# An antibody against toxin Y4kP

An arginine stood near the start of a helix in our target, the bacterial toxin Y4kP, with a short strand just before it. That is where we'll begin.

Target sequence: MRLIWTRRYLRELDAIGVYIAERNPRAAAKVVRAIHQTTARLLSDNPHLGRSGEIEGTRELVVPGLPYIVAYRVTEEQVDIVFVQHAAREWPDDA

Starting antibody Fv: VH: QVQLVQSGAEVKKPGSSVKVSCRASGGFGSKFALSWVRQAPGQGLEWMGGIFAFLETTHYAQKFQGRVTITADASTSTAYMELSSLRSEDTAVYYCARDLPLDPNSILGFYLAFGYWGQGTLVTVSS VL: AIRMTQSPSSVSASVGDRVTITCRASQSIDDYLAWYQQKPGKAPKLLIYSASNLQSGVPSRFSGSGSGTDFTLTISSLQPEDFATYYCQQDANVPYTFGPGTKVDIK

In silico complex, binder last:
Amino acid sequence: MRLIWTRRYLRELDAIGVYIAERNPRAAAKVVRAIHQTTARLLSDNPHLGRSGEIEGTRELVVPGLPYIVAYRVTEEQVDIVFVQHAAREWPDDA
Amino acid sequence: QVQLVQSGAEVKKPGSSVKVSCRASGGFGSKFALSWVRQAPGQGLEWMGGIFAFLETTHYAQKFQGRVTITADASTSTAYMELSSLRSEDTAVYYCARDLPLDPNSILGFYLAFGYWGQGTLVTVSS
Amino acid sequence: AIRMTQSPSSVSASVGDRVTITCRASQSIDDYLAWYQQKPGKAPKLLIYSASNLQSGVPSRFSGSGSGTDFTLTISSLQPEDFATYYCQQDANVPYTFGPGTKVDIK
């Protein structure tokens, strides 16, 4: 299945990397690459792997081992990777 | 400053392949995005495909899928576009183009518009 | 693929005139729109990115506006060196489609 990386996804992926790089540039590079390559591998093999998304017509992939969710759309011909964001967490647990 | 210098004009027969090169005079580095855009005589611009070097990802317009291969060689700071099974309608000027980064601190090195263009390479396909 | 249209297809104008070119996308592209200038025999040159941001080195007489599906390039006071064809391009989704171009002729 052909994957299409949208400009919105790429911009948001880069923003994740820039945020991490303020403290650890090497970790930033690794995290960005991991999100991208894991998404590519999993959704190429099984585009229906993710759950139904919050936005109608989308699905969501929780990136294994990382706190990120990738939203995408499946059409007859391709998979459009729409955006990526930090997964919602119960932060802070001290509440 | 980045300058993109492309290989010279080529004349090809139908059914053959062409490989156009694009060298960055100041180097590519490990973070860049580069696309190939063509323009048939008297026609508009047509995006063919591109490469995200840092992400190690290539992508192609569906029209060219299976006929185009885009690669880059970091050691020579040169990108390539190879188009196979040439037809007369593939006669065009072929440009390489590089994205501007959104932010100087960009980790990916792209995702603005095409800020840098090569001079173009005329490929003529004729019997 | 997202279809891009431009209007007008050509315009003849005098030095000093205000020239306006419009671009329309077949679906919303937010602000993921660029404008390029191309002179005969030359590569395209980026003028505007993200709908309204002027590229470094481009004269301030060029401006861009719009979001969603409707976009405008304006040349506030046409100069002789502005004779060219102007293209819009969406870069929201692959394939990154261009408009058909608008030719600006100087009288």

All structures and binding changes here were computed, not measured. Numbering runs sequentially along each chain.

At the start, that arginine, target R7, met light Y32, D91 and A92 and heavy D99 and Y111. CDR-H3 gathered around target D14, while CDR-H2 lay against the helix bearing target R33 and H36. Each mutant was compared with the baseline, the best design up to then.

## Heavy S106→T

The predicted effect of heavy S106→T on affinity was detrimental. This CDR-H3 serine had hydrogen-bonded to target D14, and the mutant could not be placed with confidence. Threonine keeps the hydroxyl, so perhaps its branching disturbed the loop.

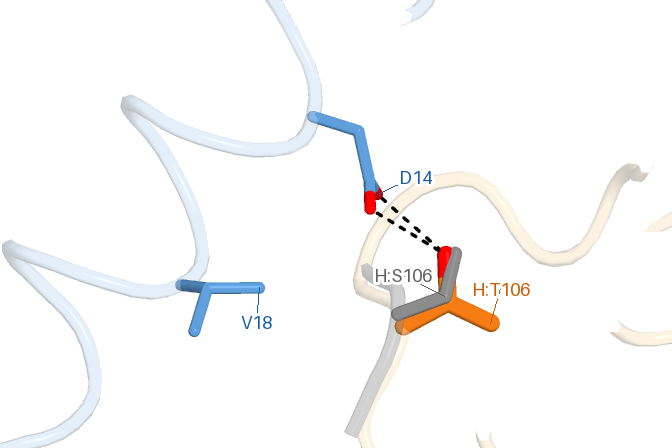
Heavy S106→T near target D14 and V18, with the old side chain gray, the new one orange and target residues blue. Dashes in these pictures mark polar contacts in a single prediction; the text goes by what most predictions agree on, which may be fewer bonds.

## Heavy I107→N

Next door, heavy I107→N likely disfavored complex formation, as modelled. Isoleucine had rested on target G17 and V32, its backbone bonded to D14. No reliable pose emerged, but a polar amide was plausibly a poor match for that nonpolar patch.

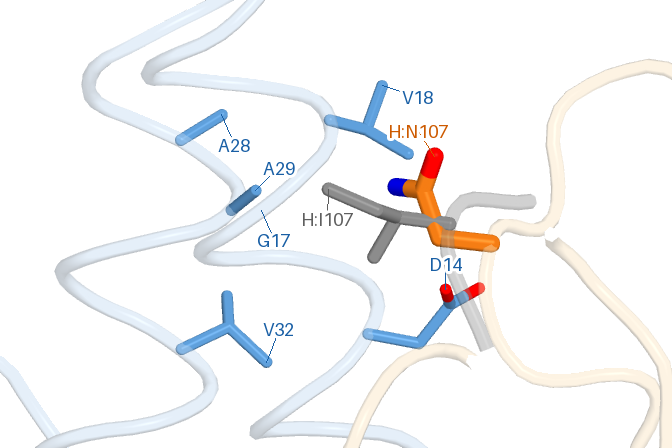
Heavy I107→N with target D14, G17, V18 and V32.

## Heavy F54→I/L55→N/L102→F/L112→A

With heavy F54→I/L55→N/L102→F/L112→A, much predicted affinity was lost. In CDR-H2, F54 had covered target A29, V32 and R33, and L55 had leaned on H36. The CDR-H3 leucines only grazed the toxin. The mutant's pose was uncertain, and we can't blame any single mutation.

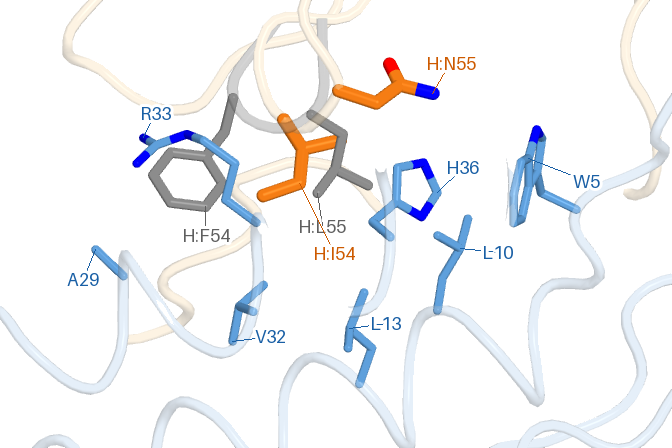
Heavy L55→N and F54→I with target L13, V32, R33 and H36.

## Heavy L112→G

The computed effect of heavy L112→G was beneficial, giving us a new baseline. Both residues merely brushed target R7, so look at CDR-H2. Heavy E56 gained a salt bridge to target R33 and the heavy L55 backbone bonded to Q37, though heavy F52 left target L10 and heavy T57 lost its bond to H36. Removing the side chain may have let the loops resettle.

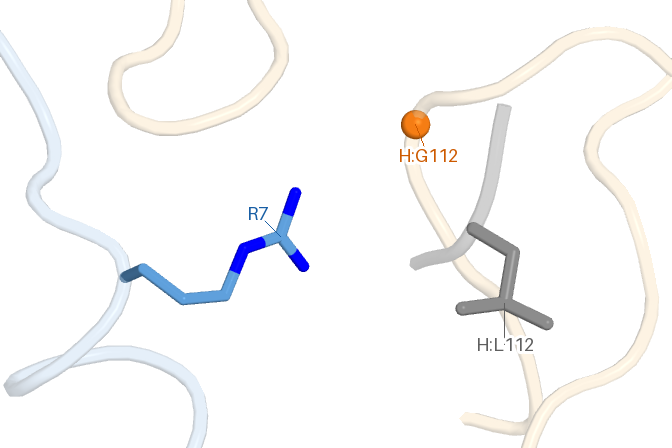
Heavy L112→G near target R7, with the old binder laid onto the new pose.

## Light V94→T

Light V94→T, in CDR-L3, was predicted to disfavor the complex. Valine had packed on target W5 and paired with its backbone. Threonine kept the pairing and added a hydrogen bond, but gave up the packing, and bonds from heavy E56 and H59 to target Q37 and H36 disappeared. The new bond apparently did not cover those losses.

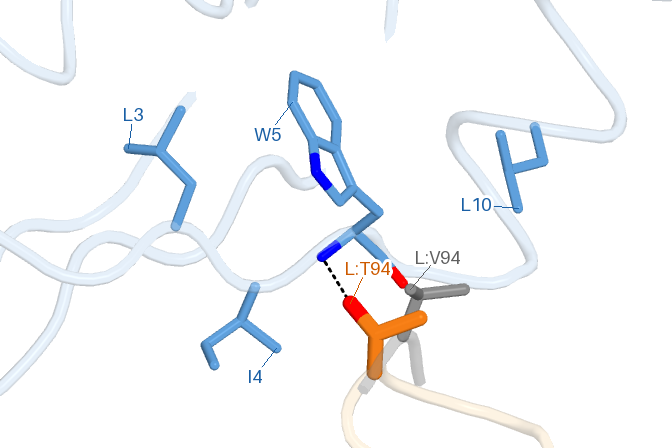
Light V94→T beside target I4, W5 and L10.

## Light Y32→F

As a result of light Y32→F, modelled affinity was lost. This CDR-L1 ring still lay on target R7 and now touched R11 too, so the contacts don't explain the drop. Possibly a polar tip suited those arginines better.

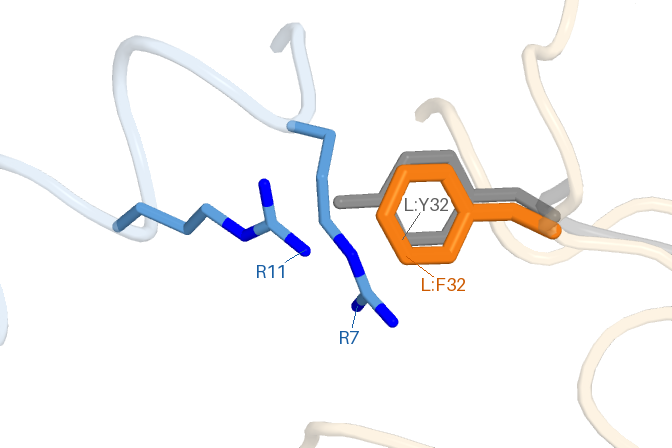
Light Y32→F with target R7 and R11.

## Heavy F54→V

The expected effect of heavy F54→V on affinity was beneficial, and we carried it forward. Valine kept the backbone bond to target R33 while surrendering the ring's packing on A29 and V32. Heavy L55 then reached target V32, suggesting that the smaller residue made room for its neighbor.

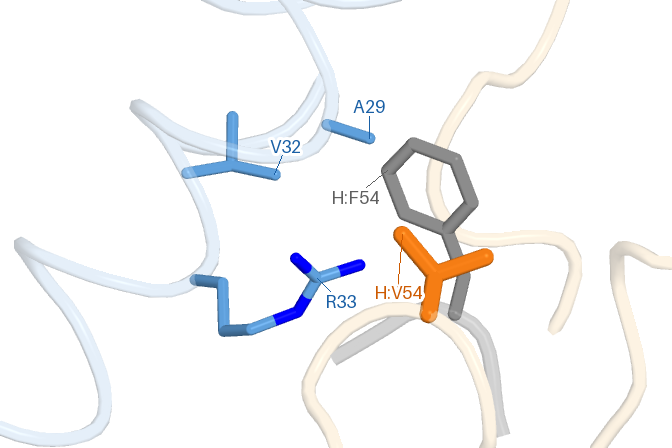
Heavy F54→V with target A29, V32 and R33.

## Heavy F110→T and light Y32→E/P95→E

Heavy F110→T with light Y32→E/P95→E likely favored the modelled complex, and this became the baseline. Heavy 110 traded packing on target L10 for a hydrogen bond to R7, while heavy L108 took over L10. Light E32 turned tyrosine's hydrogen bond with target R11 into a salt bridge. Light E95 formed another with target R2, where proline had hardly touched the strand. Acids suit an arginine-rich surface, though the credit belongs to the group.

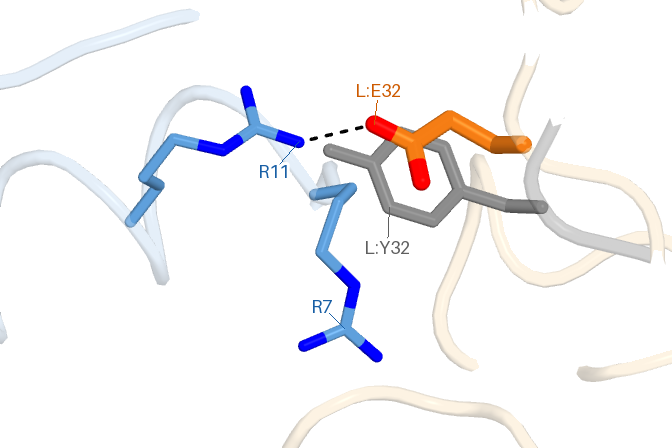
Light Y32→E with target R7 and R11.

## Heavy F52→I/D99→E and light D91→F/V94→T

Through heavy F52→I/D99→E and light D91→F/V94→T, predicted affinity was gained, and all four stayed. Heavy 52 largely withdrew from target L10. Heavy D99 had by then no stable contact, and glutamate only skimmed target R7. Light 91 kept its backbone bond to R7. Notice light T94: unhelpful alone earlier, it now both packed on target W5 and added its hydrogen bond. Context may have mattered, or the other mutations may have carried it.

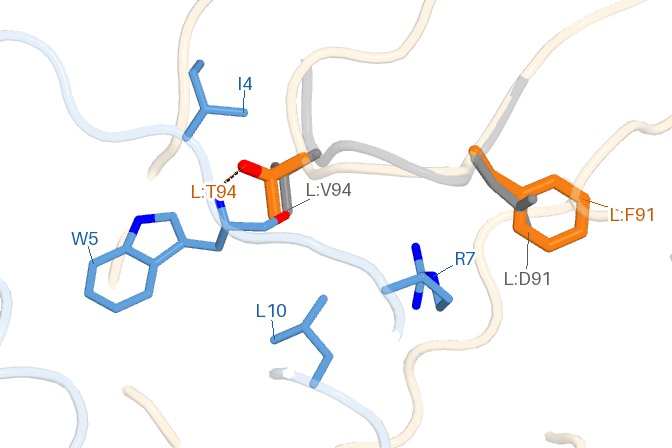
Light V94→T and D91→F with target I4, W5, R7 and L10.

## Heavy L55→N and light A92→Y/E95→N

For heavy L55→N with light A92→Y/E95→N, the computed effect was detrimental. Heavy N55 hydrogen-bonded to target H36 but abandoned leucine's packing on L13 and V32. Light N95 reduced the salt bridge with target R2 to a hydrogen bond, while light 92 kept its backbone bond to R7. Either loss could have been responsible.

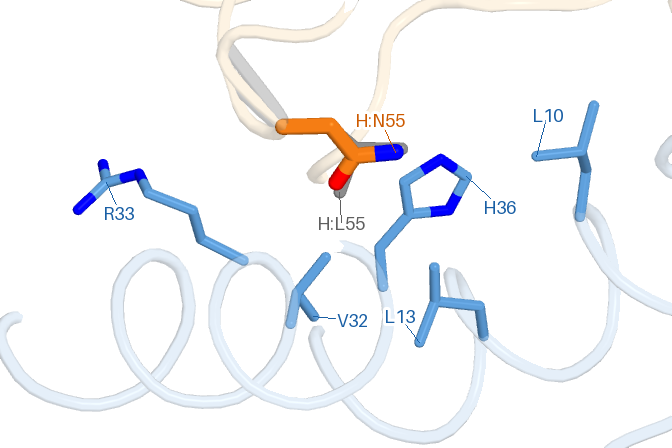
Heavy L55→N with target L13, V32 and H36.

## Heavy T110→S/Y111→H and light F91→L/N93→D

Heavy T110→S/Y111→H with light F91→L/N93→D was predicted to disfavor the complex strongly. Heavy T110 and light F91 had bonded to target R7, heavy Y111 had grazed it, and light N93 had packed on I4. None of the replacements held a lasting contact. The antibody shifted, and CDR-H2 lost contacts too, perhaps because the grip on R7 had been positioning it.

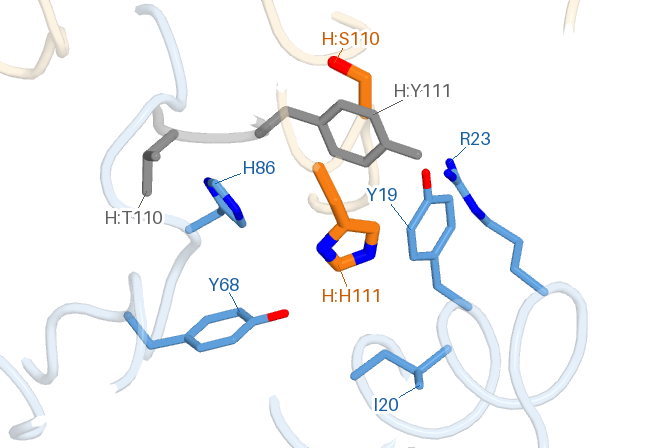
Heavy Y111→H and T110→S with target Y19, I20, R23, Y68 and H86, the old binder laid onto the new pose.

## Light A92→E

With light A92→E, computed affinity was neither gained nor lost, so alanine stayed. Both residues bonded backbone to backbone with target R7, and the acid found no salt bridge. Being near an arginine was apparently not enough.

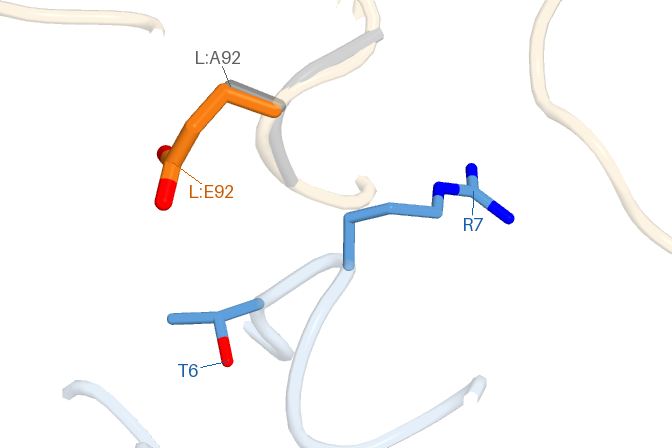
Light A92→E beside target T6 and R7.

## Heavy G112→F and light F91→D/T94→I

The modelled effect of heavy G112→F with light F91→D/T94→I was detrimental. Light 91 lost its backbone bond to target R7, and light 94 lost its hydroxyl's bond to W5. Heavy F112 restored bulk where trimming had helped, yet scarcely reached the toxin. We can't separate their contributions.

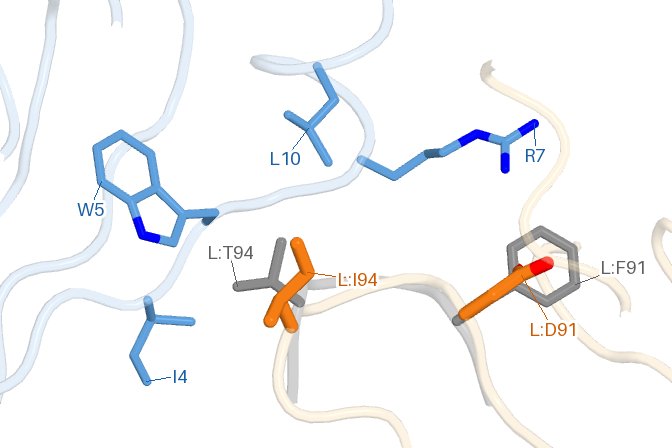
Light T94→I and F91→D with target I4, W5, R7 and L10.

## Heavy S106→Y

Heavy S106→Y likely left complex formation unaffected in the prediction, and serine remained. Tyrosine gave up the hydrogen bond to target D14 and only brushed D14 and V18. So that bond seemed dispensable here, and size alone probably wasn't threonine's earlier problem.

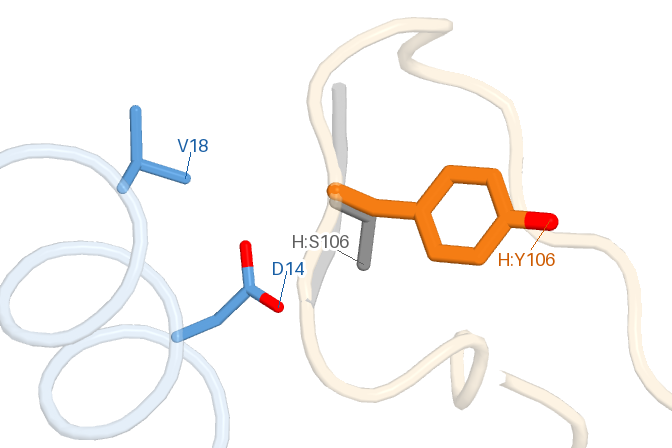
Heavy S106→Y with target D14 and V18.

## Light T94→L

After light T94→L, expected affinity was about unchanged, and threonine was kept. Leucine preserved the backbone pairing and packing with target W5, lost the hydroxyl's bond, and reached target L10. Those changes may have cancelled.

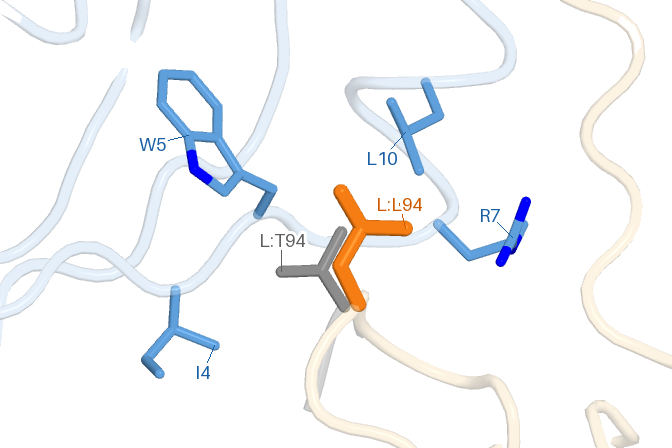
Light T94→L with target I4, W5, R7 and L10.

## What this target wanted

The best design carried heavy F52→I/F54→V/D99→E/F110→T/L112→G and light Y32→E/D91→F/V94→T/P95→E. Its predicted binding was far better than the start's, with a confidently modelled interface.

Final design: VH: QVQLVQSGAEVKKPGSSVKVSCRASGGFGSKFALSWVRQAPGQGLEWMGGIIAVLETTHYAQKFQGRVTITADASTSTAYMELSSLRSEDTAVYYCARELPLDPNSILGTYGAFGYWGQGTLVTVSS VL: AIRMTQSPSSVSASVGDRVTITCRASQSIDDELAWYQQKPGKAPKLLIYSASNLQSGVPSRFSGSGSGTDFTLTISSLQPEDFATYYCQQFANTEYTFGPGTKVDIK

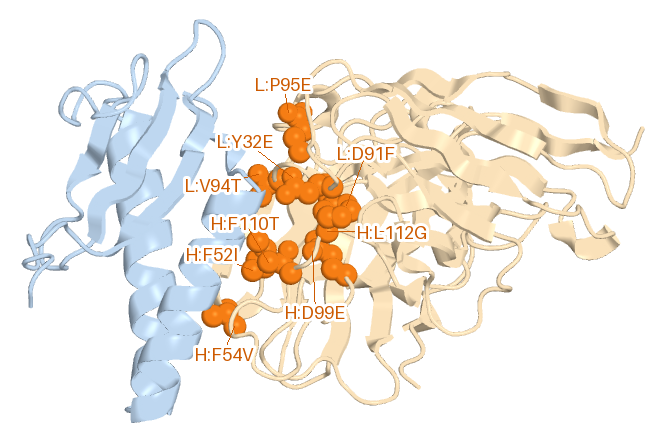
The final complex, target pale blue and binder pale orange, with side chains that differ from the start as orange spheres.

So what did the predictions favor? They favored surrounding target R7 with hydrogen bonds, from heavy T110, light Y96 and the backbones of light 91 and 92. Acids fitted where they reached an arginine: light E32 to target R11, light E95 to R2, and heavy E56 to R33. Light 94 paired with target W5 through its backbone, and threonine or leucine served about equally.

Along the helices, they favored nonpolar side chains at heavy 55, 107 and 108, covering target L10, L13, V18 and V32, with the backbones of the latter two holding D14. Smaller residues did better at heavy 54 and 112.

The things to avoid were asparagine on those nonpolar patches, threonine at heavy 106, phenylalanine at light 32, and changing several residues around target R7 in ways that stripped its hydrogen bonds.